The target is a putative acetyltransferase from Rhodobacterales, with this sequence: MTTVTFEMTTPADIPALQRVLDETHLFPSEILPDMLAPMLAGDSPARWLTCQRDGEAIGLCFAEPEELTDGTWNMRALALHPQYQGQGLGAALTRALEDQLRAEGQRLIIVDTSGTDDFAQTRGFYCHIGYNQVACIPDYWAKGDDKIVFSKPL

The starting design is a minibinder of 70 residues: RRRDDAERRRERRRARRQGEVDGSPLFTASDRAFDIIDELGDDDPEDRRRAVVALFALFVFGPSYLRRRR

In silico complex, binder last:
């Protein structure tokens, strides 16, 4: 029997999440403690959730409030270890985040992603789980790399 | 050395194509940090990695990172 949970990230999760980052190449894994530190210290409203399978951290997501808004959040990162992709866990992790924010009375979640071919499956993932593409800003990240904005009301 | 850099870039591109991995601004900042440090030609892998991490932190955290270190 396999148990999958979605909990706020703790320091105990860091080594396994660093392996997820190493295998997905999302960002240099050495920075993860520094990224978590404001939330762990109570200095930031940021939301870090860990997906655990049988007690092992296998994925993460990271969201934070959009500045100068009331109840709008941006999911900055989502990553599942490659061995666990394609099993609906990314959808479940995102849903866990959405459920927490909804229970708190938040209004909207957005995602900023890339319009390049490298991110076509990522864009498809958001469409599959009920997000709508609401904006395209040409050449935003770099020449030839548009910013694509997805949103979902909570 | 040049082979290693190209291989690292290919691995990062492959990871983006797998789905259920997103954070395109973070991927972009990471690629830029690696490319800048690789151009400097430091042969020590640990020194290169530390420099990439520092540069990435400055890209992502910007002025708030600098203010916190004051």
């Amino acid at each position: 029997m396999t148990t999958v949970t979605f909990e706020m990230t703790t320091p105990a999760d860091i080594p396994a999440l660093q392996r997820v980052l190493d295998e997905t190449h999302l960002f240099p894994s050495e920075i993860l403690p520094d990224m978590l530190a404001p939330m762990l210290a109570g200095d930031s409203p940021a939301r870090w959730l860990t997906c655990q399978r049988d007690g092992e951290a296998i994925g993460l997501c990271f969201a934070e409030p959009e500045e100068l808004t009331d109840g709008t959040w941006n999911m900055r990162a989502l990553a599942l270890h490659p061995q666990y992709q394609g099993q609906g866990l990314g959808a479940a992790l995102t849903r866990a985040l959405e459920d927490q924010l909804r229970a708190e009375g938040q209004r909207l979640i957005i995602v900023d992603t890339s319009g390049t071919d490298d991110f076509a499956q990522t864009r498809g993932f958001y469409c599959h789980i009920g997000y709508n593409q609401v904006a395209c800003i040409p050449d935003y990240w770099a020449k030839g790399d548009d910013k694509i904005v997805f949103s979902k009301p909570l | 050395r040049r082979r290693d850099d190209a291989e690292r870039r290919r691995e990062r591109r492959r990871a983006r194509r797998q789905g259920e991995v997103d954070g395109s601004p973070l991927f972009t900042a990471s690629d830029r940090a690696f490319d800048i440090i690789d151009e400097l030609g430091d042969d020590d892998p640990e020194d290169r990695r530390r420099a990439v991490v520092a540069l990435f932190a400055l890209f992502v955290f910007g002025p708030s990172y600098l203010r916190r270190r004051r």

The site spans helices, strands and loops of the target. A strand running from Arg76 to Leu80 offers backbone groups for hydrogen bonding. Nonpolar surface comes from Leu26, Phe27, Pro28, Ile31, Met35 and Phe62, and from the aromatic residues Phe119, Phe125, Tyr126 and Trp141. The site also includes polar side chains, such as His25, Gln85 and Thr113, and the acidic Glu30, Asp34 and Asp118.

Every structure here is a prediction, and every statement about binding is inferred from those structures without any measurement. The starting design, which the model cannot place reliably on the target, serves at first as the best design so far.

## Variant 1: S24T and F27I

Both changes fall in the binder's second helix, where Ser24 and Phe27 have no assignable contacts. Computed binding goes down, and the starting design stays. Threonine and isoleucine both branch at the beta carbon, which can be unfavorable in a helix, but the variant has no dependable placement from which to judge the cause.

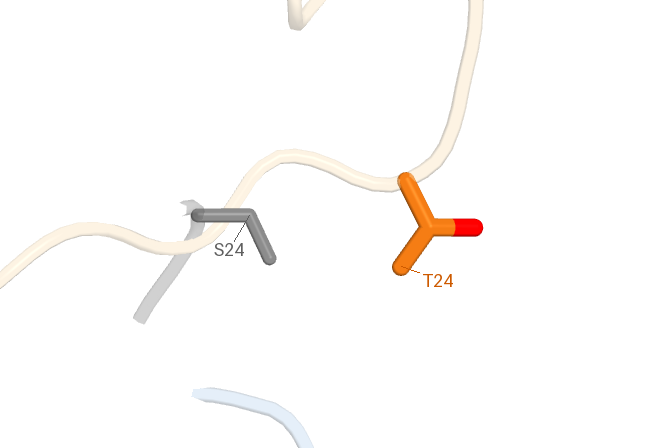
S24T in overlay, with the old side chain gray and the new one orange; target residues, blue in these close-ups, are too distant to appear here. Only one of the repeated predictions is pictured each time, with dashes for its possible hydrogen bonds; the text goes by what most predictions agree on, which may be fewer bonds.

## Variant 2: E20L and F27P

Leucine replaces Glu20 in the loop after the binder's first helix, and proline replaces Phe27 in the second helix. Neither old residue has a defined partner. By the model, this variant is less likely to bind, and it is set aside. Proline lacks the amide hydrogen used in helical hydrogen bonds and may disturb the fold, though no reliable contacts support that explanation.

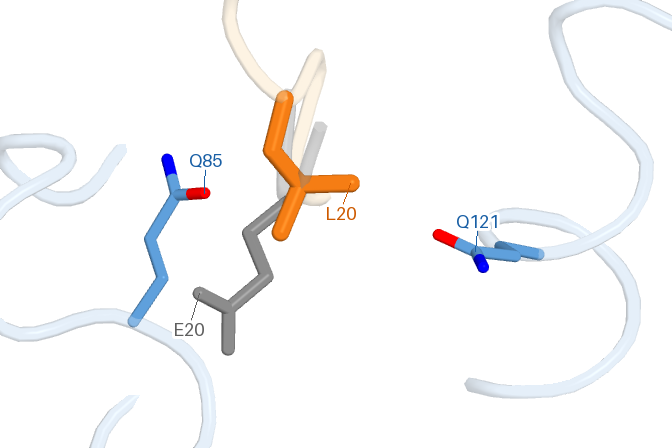
E20L in overlay, with target Gln85 and Gln121.

## Variant 3: G19R and S30G

The binder's loop residue Gly19 becomes arginine, while Ser30 in the second helix becomes glycine. Again, the original contacts are unknown. The pair is predicted to destabilize the complex, so neither change is kept. Removing one glycine and adding another could alter backbone flexibility, but the binder's position remains too uncertain to tell.

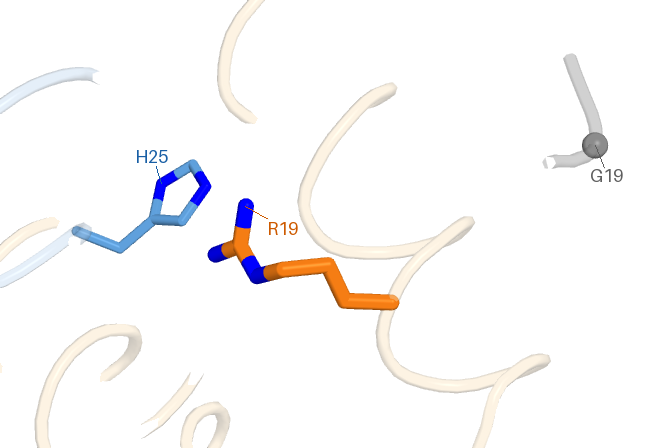
G19R in overlay, with target His25.

## Variant 4: L26F and I37A

Two residues of the binder's second helix change size: Leu26 grows to phenylalanine and Ile37 shrinks to alanine. Neither has established contacts beforehand. Computed binding goes up sharply, and this becomes the best design so far, with both changes carried forward.

The binder now takes a well-defined position. Its Phe26 nestles among target Phe27, Met35, Phe62, Arg76 and Ala77, whereas its Ala37 makes no consistent contact. A broad aromatic ring plausibly fills this largely nonpolar pocket better than leucine does. The changes are not tested separately, however, and Ala37 could contribute through the binder's own fold.

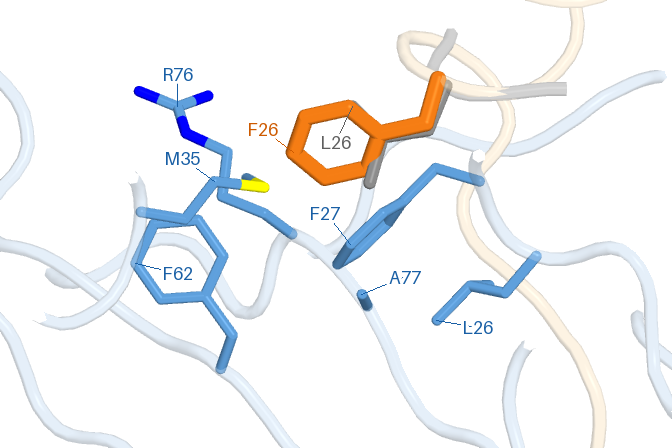
L26F among target Leu26, Phe27, Met35, Phe62, Arg76 and Ala77.

## Variant 5: G23D and F26D

Aspartate replaces both the binder's loop residue Gly23, which grazes target Leu26, Arg76 and Ala77, and its Phe26, which occupies the pocket around target Met35 and Phe62. The model makes this variant far less likely to bind, and it is dropped.

The defined binding position is lost. Burying a carboxylate in a nonpolar pocket would be costly, and a side chain at position 23 might crowd the target strand. Either change could be responsible.

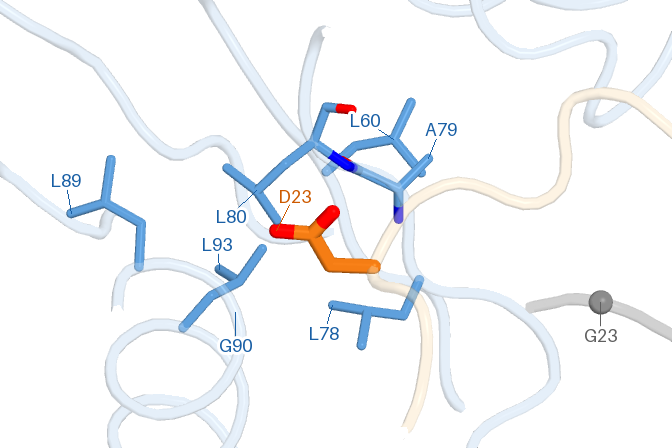
G23D in overlay, with target residues including Leu78, Ala79 and Leu80.

## Variant 6: E20D

This change shortens the binder's Glu20 by one methylene. The glutamate shares a backbone hydrogen bond with target Leu80, lies against Leu80, Gln85, Gly90 and Phe125, and hydrogen bonds to the backbone of Gly86 and Gly90. Computed binding is essentially unchanged, and Glu20 stays.

Asp20 keeps the interactions with target Leu80, Gln85 and Gly86 but loses the others. Contacts in the binder's first helix also rearrange: Arg17 gives up a salt bridge to target Asp118, for example, while Arg16 gains one to target Glu23. The preserved bonds may be sufficient, or the gains and losses may cancel.

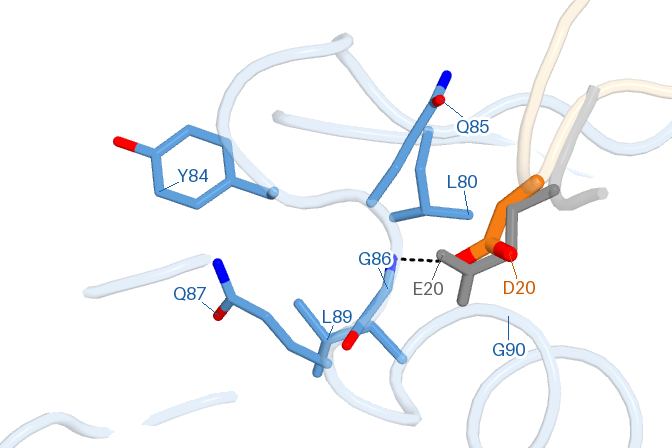
E20D with target residues including Leu80, Gln85, Gly86 and Gly90.

## Variant 7: F56I

Phe56, in the binder's third helix, rests against target Phe27, Pro28 and Ile31. Changing it to isoleucine is predicted to destabilize the complex severely, so phenylalanine is retained. The model no longer settles on a binding position. Hydrophobicity alone appears insufficient here, perhaps because a short, branched side chain cannot cover the surface that a flat ring reaches.

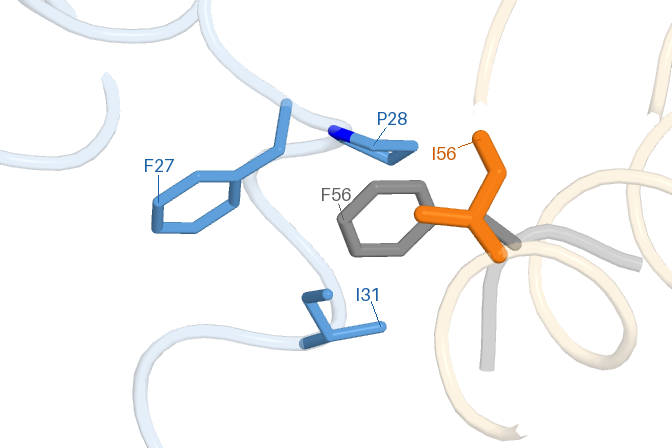
F56I beside target Phe27, Pro28 and Ile31.

## Variant 8: S24V

Valine replaces Ser24 in the binder's second helix. The serine touches target Thr113 and Trp141 and hydrogen bonds to the backbone of Ser114. Computed binding goes up, and S24V joins the best design so far.

Val24 gives up the hydrogen bond but contacts target Thr113, Ser114, Phe119 and Trp141. Elsewhere, binder Ala57 now meets target Ile31. Next to two aromatic rings, added nonpolar surface is probably worth more than a hydroxyl that water could also satisfy. The similarly shaped threonine of variant 1 is no fair comparison, since it comes with a second change and an uncertain binding position.

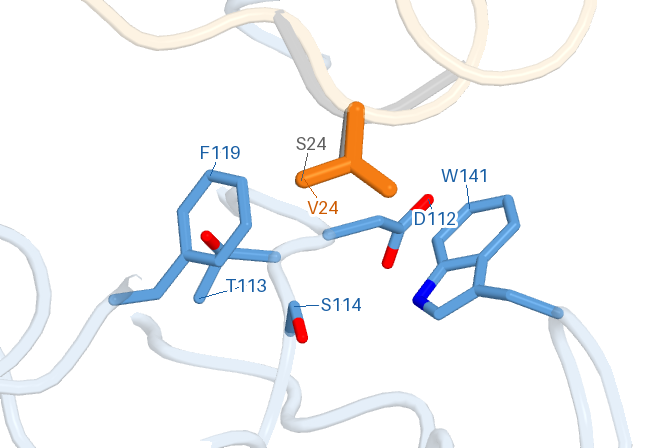
S24V with target Asp112, Thr113, Ser114, Phe119 and Trp141.

## Variant 9: V21R

The binder's loop residue Val21, which lies against target Thr24, becomes arginine. The result is much less likely to bind, by the model, and valine stays.

Arg21 touches target Thr24 and Ala79 and forms hydrogen bonds involving Thr24 and Thr122. Meanwhile, binder Arg12 loses contact with target His25, and binder Ala15 with target Thr24. The long, charged side chain may displace the first helix and shed water at a cost that its new bonds do not repay.

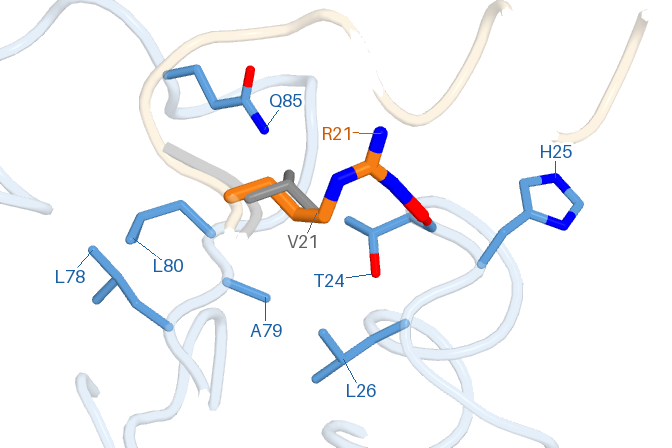
V21R with target residues including Thr24, His25 and Ala79.

## Variant 10: R49L

Arg49 in the binder's third helix lies alongside target Glu30 and forms a salt bridge with it. With leucine in its place, computed binding goes down steeply, and the change is discarded. No reliable arrangement of the complex remains. Leucine suits a helix but cannot pair with a carboxylate, which suggests that the charge pair helps to position this part of the binder.

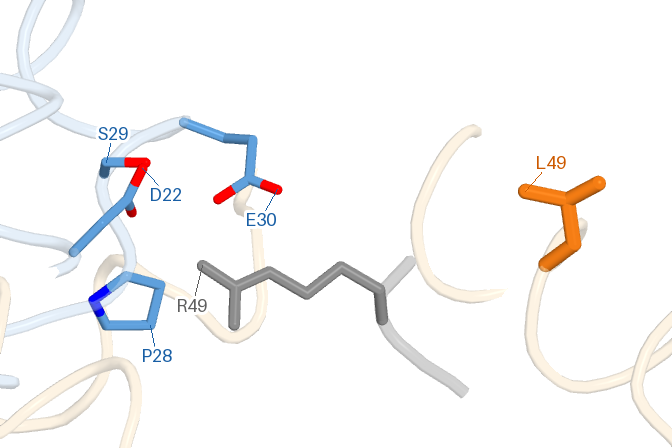
R49L in overlay, with target Asp22, Pro28, Ser29 and Glu30.

## Variant 11: F56D and F61R

Two rings in the binder's third helix give way to charged side chains. Phe56 contacts target Phe27, Pro28 and Ile31, and Phe61 contacts target Ile31, Asp34 and Met35. Together the changes are predicted to destabilize the complex greatly, and both are rejected.

The binder's placement becomes uncertain. Arginine might in principle pair with target Asp34, but losing two rings from a mostly nonpolar surface probably outweighs that. The effect of F61R alone is unknown.

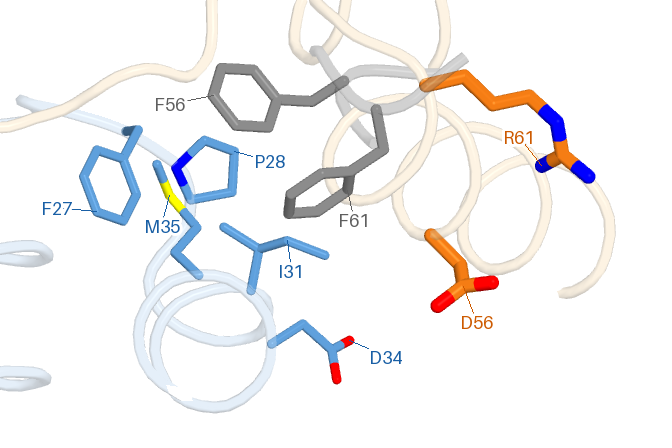
F56D and F61R in overlay, with target Phe27, Pro28, Ile31, Asp34 and Met35.

## Variant 12: F56R

Here binder Phe56 alone becomes arginine, at its contact with target Phe27, Pro28 and Ile31. By the model, binding is far less likely, and the best design so far stands. The variant has no trustworthy position on the target. Arginine has length and a flat end group, but its charge presumably suits this patch poorly. Taken with F56I, this suggests that both shape and nonpolar character matter.

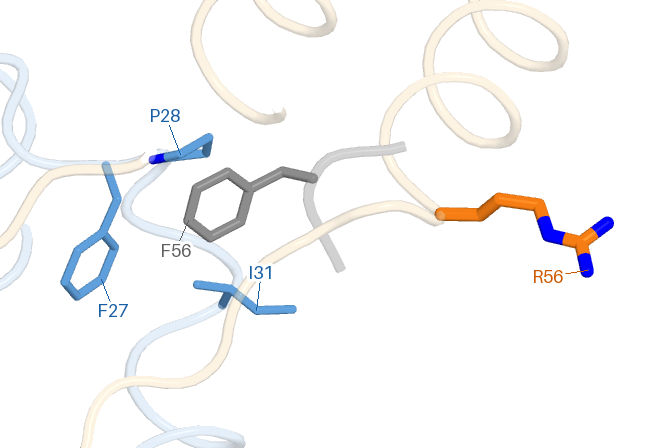
F56R in overlay, with target Phe27, Pro28 and Ile31.

## Variant 13: D22M

Methionine replaces Asp22 in the binder's loop. The aspartate pairs its backbone with that of target Leu78, hydrogen bonds to Thr113 and Tyr126, and sits against Thr122 and Tyr126. Computed binding goes down, so Asp22 is kept.

Met22 preserves the backbone bond and touches target Leu78, Thr122, Phe125 and Tyr126, but the hydrogen bonds to Thr113 and Tyr126 disappear. Unlike at position 24, extra nonpolar contact seems a poor trade, perhaps because it covers polar target groups without giving them a partner.

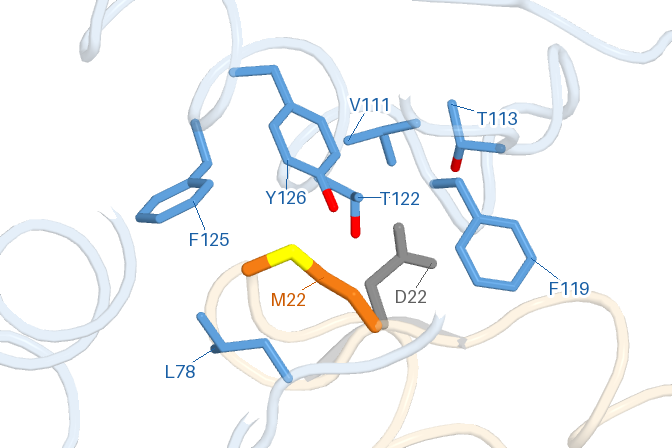
D22M with target residues including Leu78, Thr113, Thr122, Phe125 and Tyr126.

## Variant 14: V53Y and F56Y

Tyrosine goes into two positions of the binder's third helix: Val53, which touches target Glu30, and Phe56, which covers target Phe27, Pro28 and Ile31. The pair is predicted to destabilize the complex strongly and is not carried forward.

The model cannot place this variant with confidence. Tyr53 may be too bulky, or the hydroxyl of Tyr56 may be stranded against nonpolar groups. The paired changes leave both possibilities open.

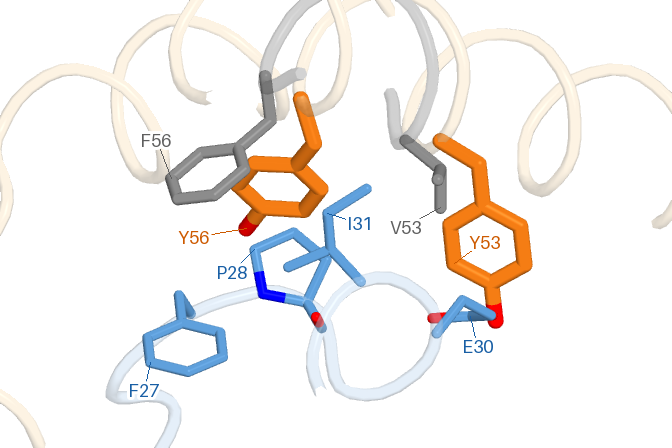
V53Y and F56Y in overlay, with target Phe27, Pro28, Glu30 and Ile31.

## Variant 15: E11D and R13Q

In the binder's first helix, Glu11 touches and hydrogen bonds to target His25, and Arg13 forms a salt bridge with target Asp118. When they become aspartate and glutamine, computed binding holds about level, and the changes are not adopted.

Asp11 only brushes His25, and Gln13 has no persistent partner, while binder Arg16 gains a hydrogen bond to the His25 backbone. The lost interactions seem either to contribute little or to be readily replaced.

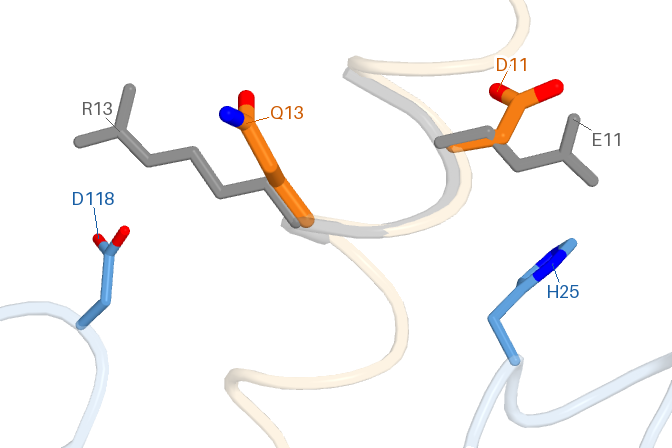
E11D and R13Q with target His25 and Asp118.

## Variant 16: R16V

Valine replaces Arg16 of the binder's first helix, which makes only glancing contact with target His25, Asp118, Phe119 and Thr122. The change is predicted to stabilize the complex, and this variant becomes the best design so far.

Val16 sits against target Phe119. Binder Arg8 gains contact with target His25, while binder Arg13 loses its salt bridge to target Asp118. A compact nonpolar group probably suits the Phe119 ring better than a flexible, charged one, and variant 15 already suggests that this salt bridge is dispensable.

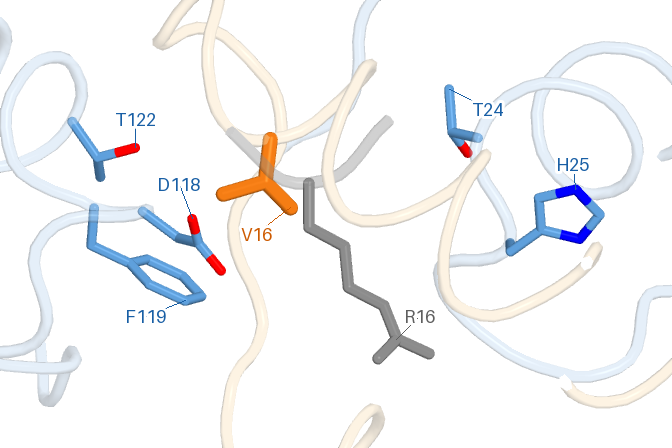
R16V with target Thr24, His25, Asp118, Phe119 and Thr122.

## Variant 17: P25M

Pro25, near the start of the binder's second helix, lies against target Trp141. With methionine there, the design is far less likely to bind, by the model, and proline stays.

Met25 finds no lasting contact, and the binder shifts on the target. Its Phe26 gains contact with target Leu26, but its Asp22 and Ala57 no longer rest against target Tyr126 and Ile31, respectively. Proline's rigid ring probably both fits the tryptophan face and holds the local backbone in shape.

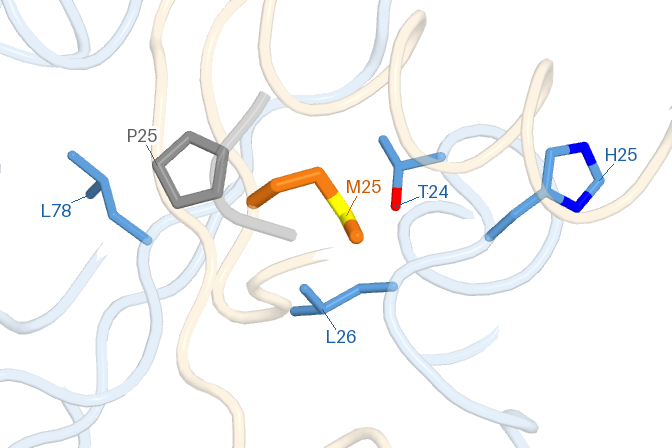
P25M in overlay, with target Thr24, His25, Leu26 and Leu78.

## Variant 18: F27H

Histidine replaces the binder's Phe27, a second-helix residue that contacts target Leu26 and Phe119. Computed binding goes down by a wide margin, and the change is left out.

His27 still touches target Phe119 but no longer Leu26. Binder Arg8 also loses contact with target His25, and binder Arg17 loses its contact and salt bridge with target Asp118. The smaller, more polar ring seems unable to bridge the two hydrophobic residues, which may in turn loosen the first helix.

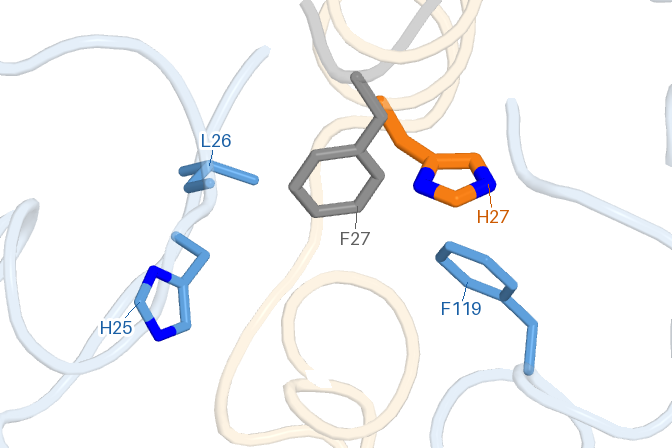
F27H with target His25, Leu26 and Phe119.

## What the target wants from a binder

The best design overall is variant 16, which carries L26F, I37A, S24V and R16V. Its predicted interface is well defined, and by the model it is far more likely to bind than the starting design.

Its sequence is: RRRDDAERRRERRRAVRQGEVDGVPFFTASDRAFDIADELGDDDPEDRRRAVVALFALFVFGPSYLRRRR

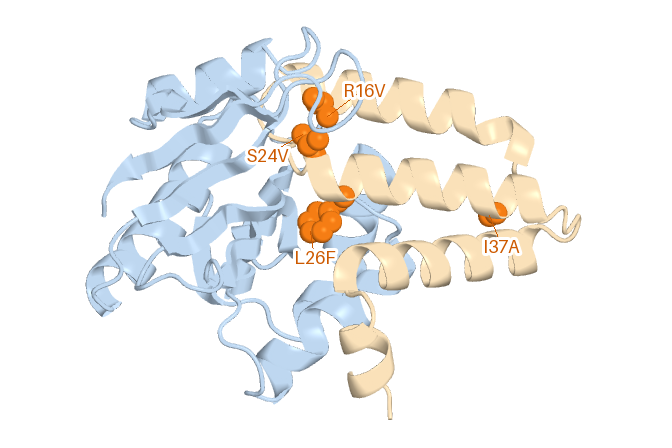
The whole final complex, with the target pale blue, the binder pale orange and the side chains that differ from the start as orange spheres.

The predictions favor a nonpolar cluster in the binder's second helix. Val24 and Pro25 meet target Trp141, binder Phe27 spans target Leu26 and Phe119, and binder Phe26 fills the pocket by target Met35 and Phe62, although its benefit is seen only together with I37A. In the third helix, they favor phenylalanine at position 56, against target Phe27, Pro28 and Ile31, and arginine at 49, opposite target Glu30.

The binder's loop supplies polar anchoring, with backbone hydrogen bonds from positions 20 and 22 to target Leu80 and Leu78. Either acidic residue serves at 20, while aspartate is preferred to methionine at 22. Valine fares better than arginine both at 21 and at 16 in the first helix, where the polar contacts of positions 11 and 13 appear replaceable.

The predictions disfavor charged or smaller side chains in place of the interface phenylalanines, the loss of Pro25 or Arg49, and added contacts that come at the expense of well-matched hydrogen bonds or neighboring packing.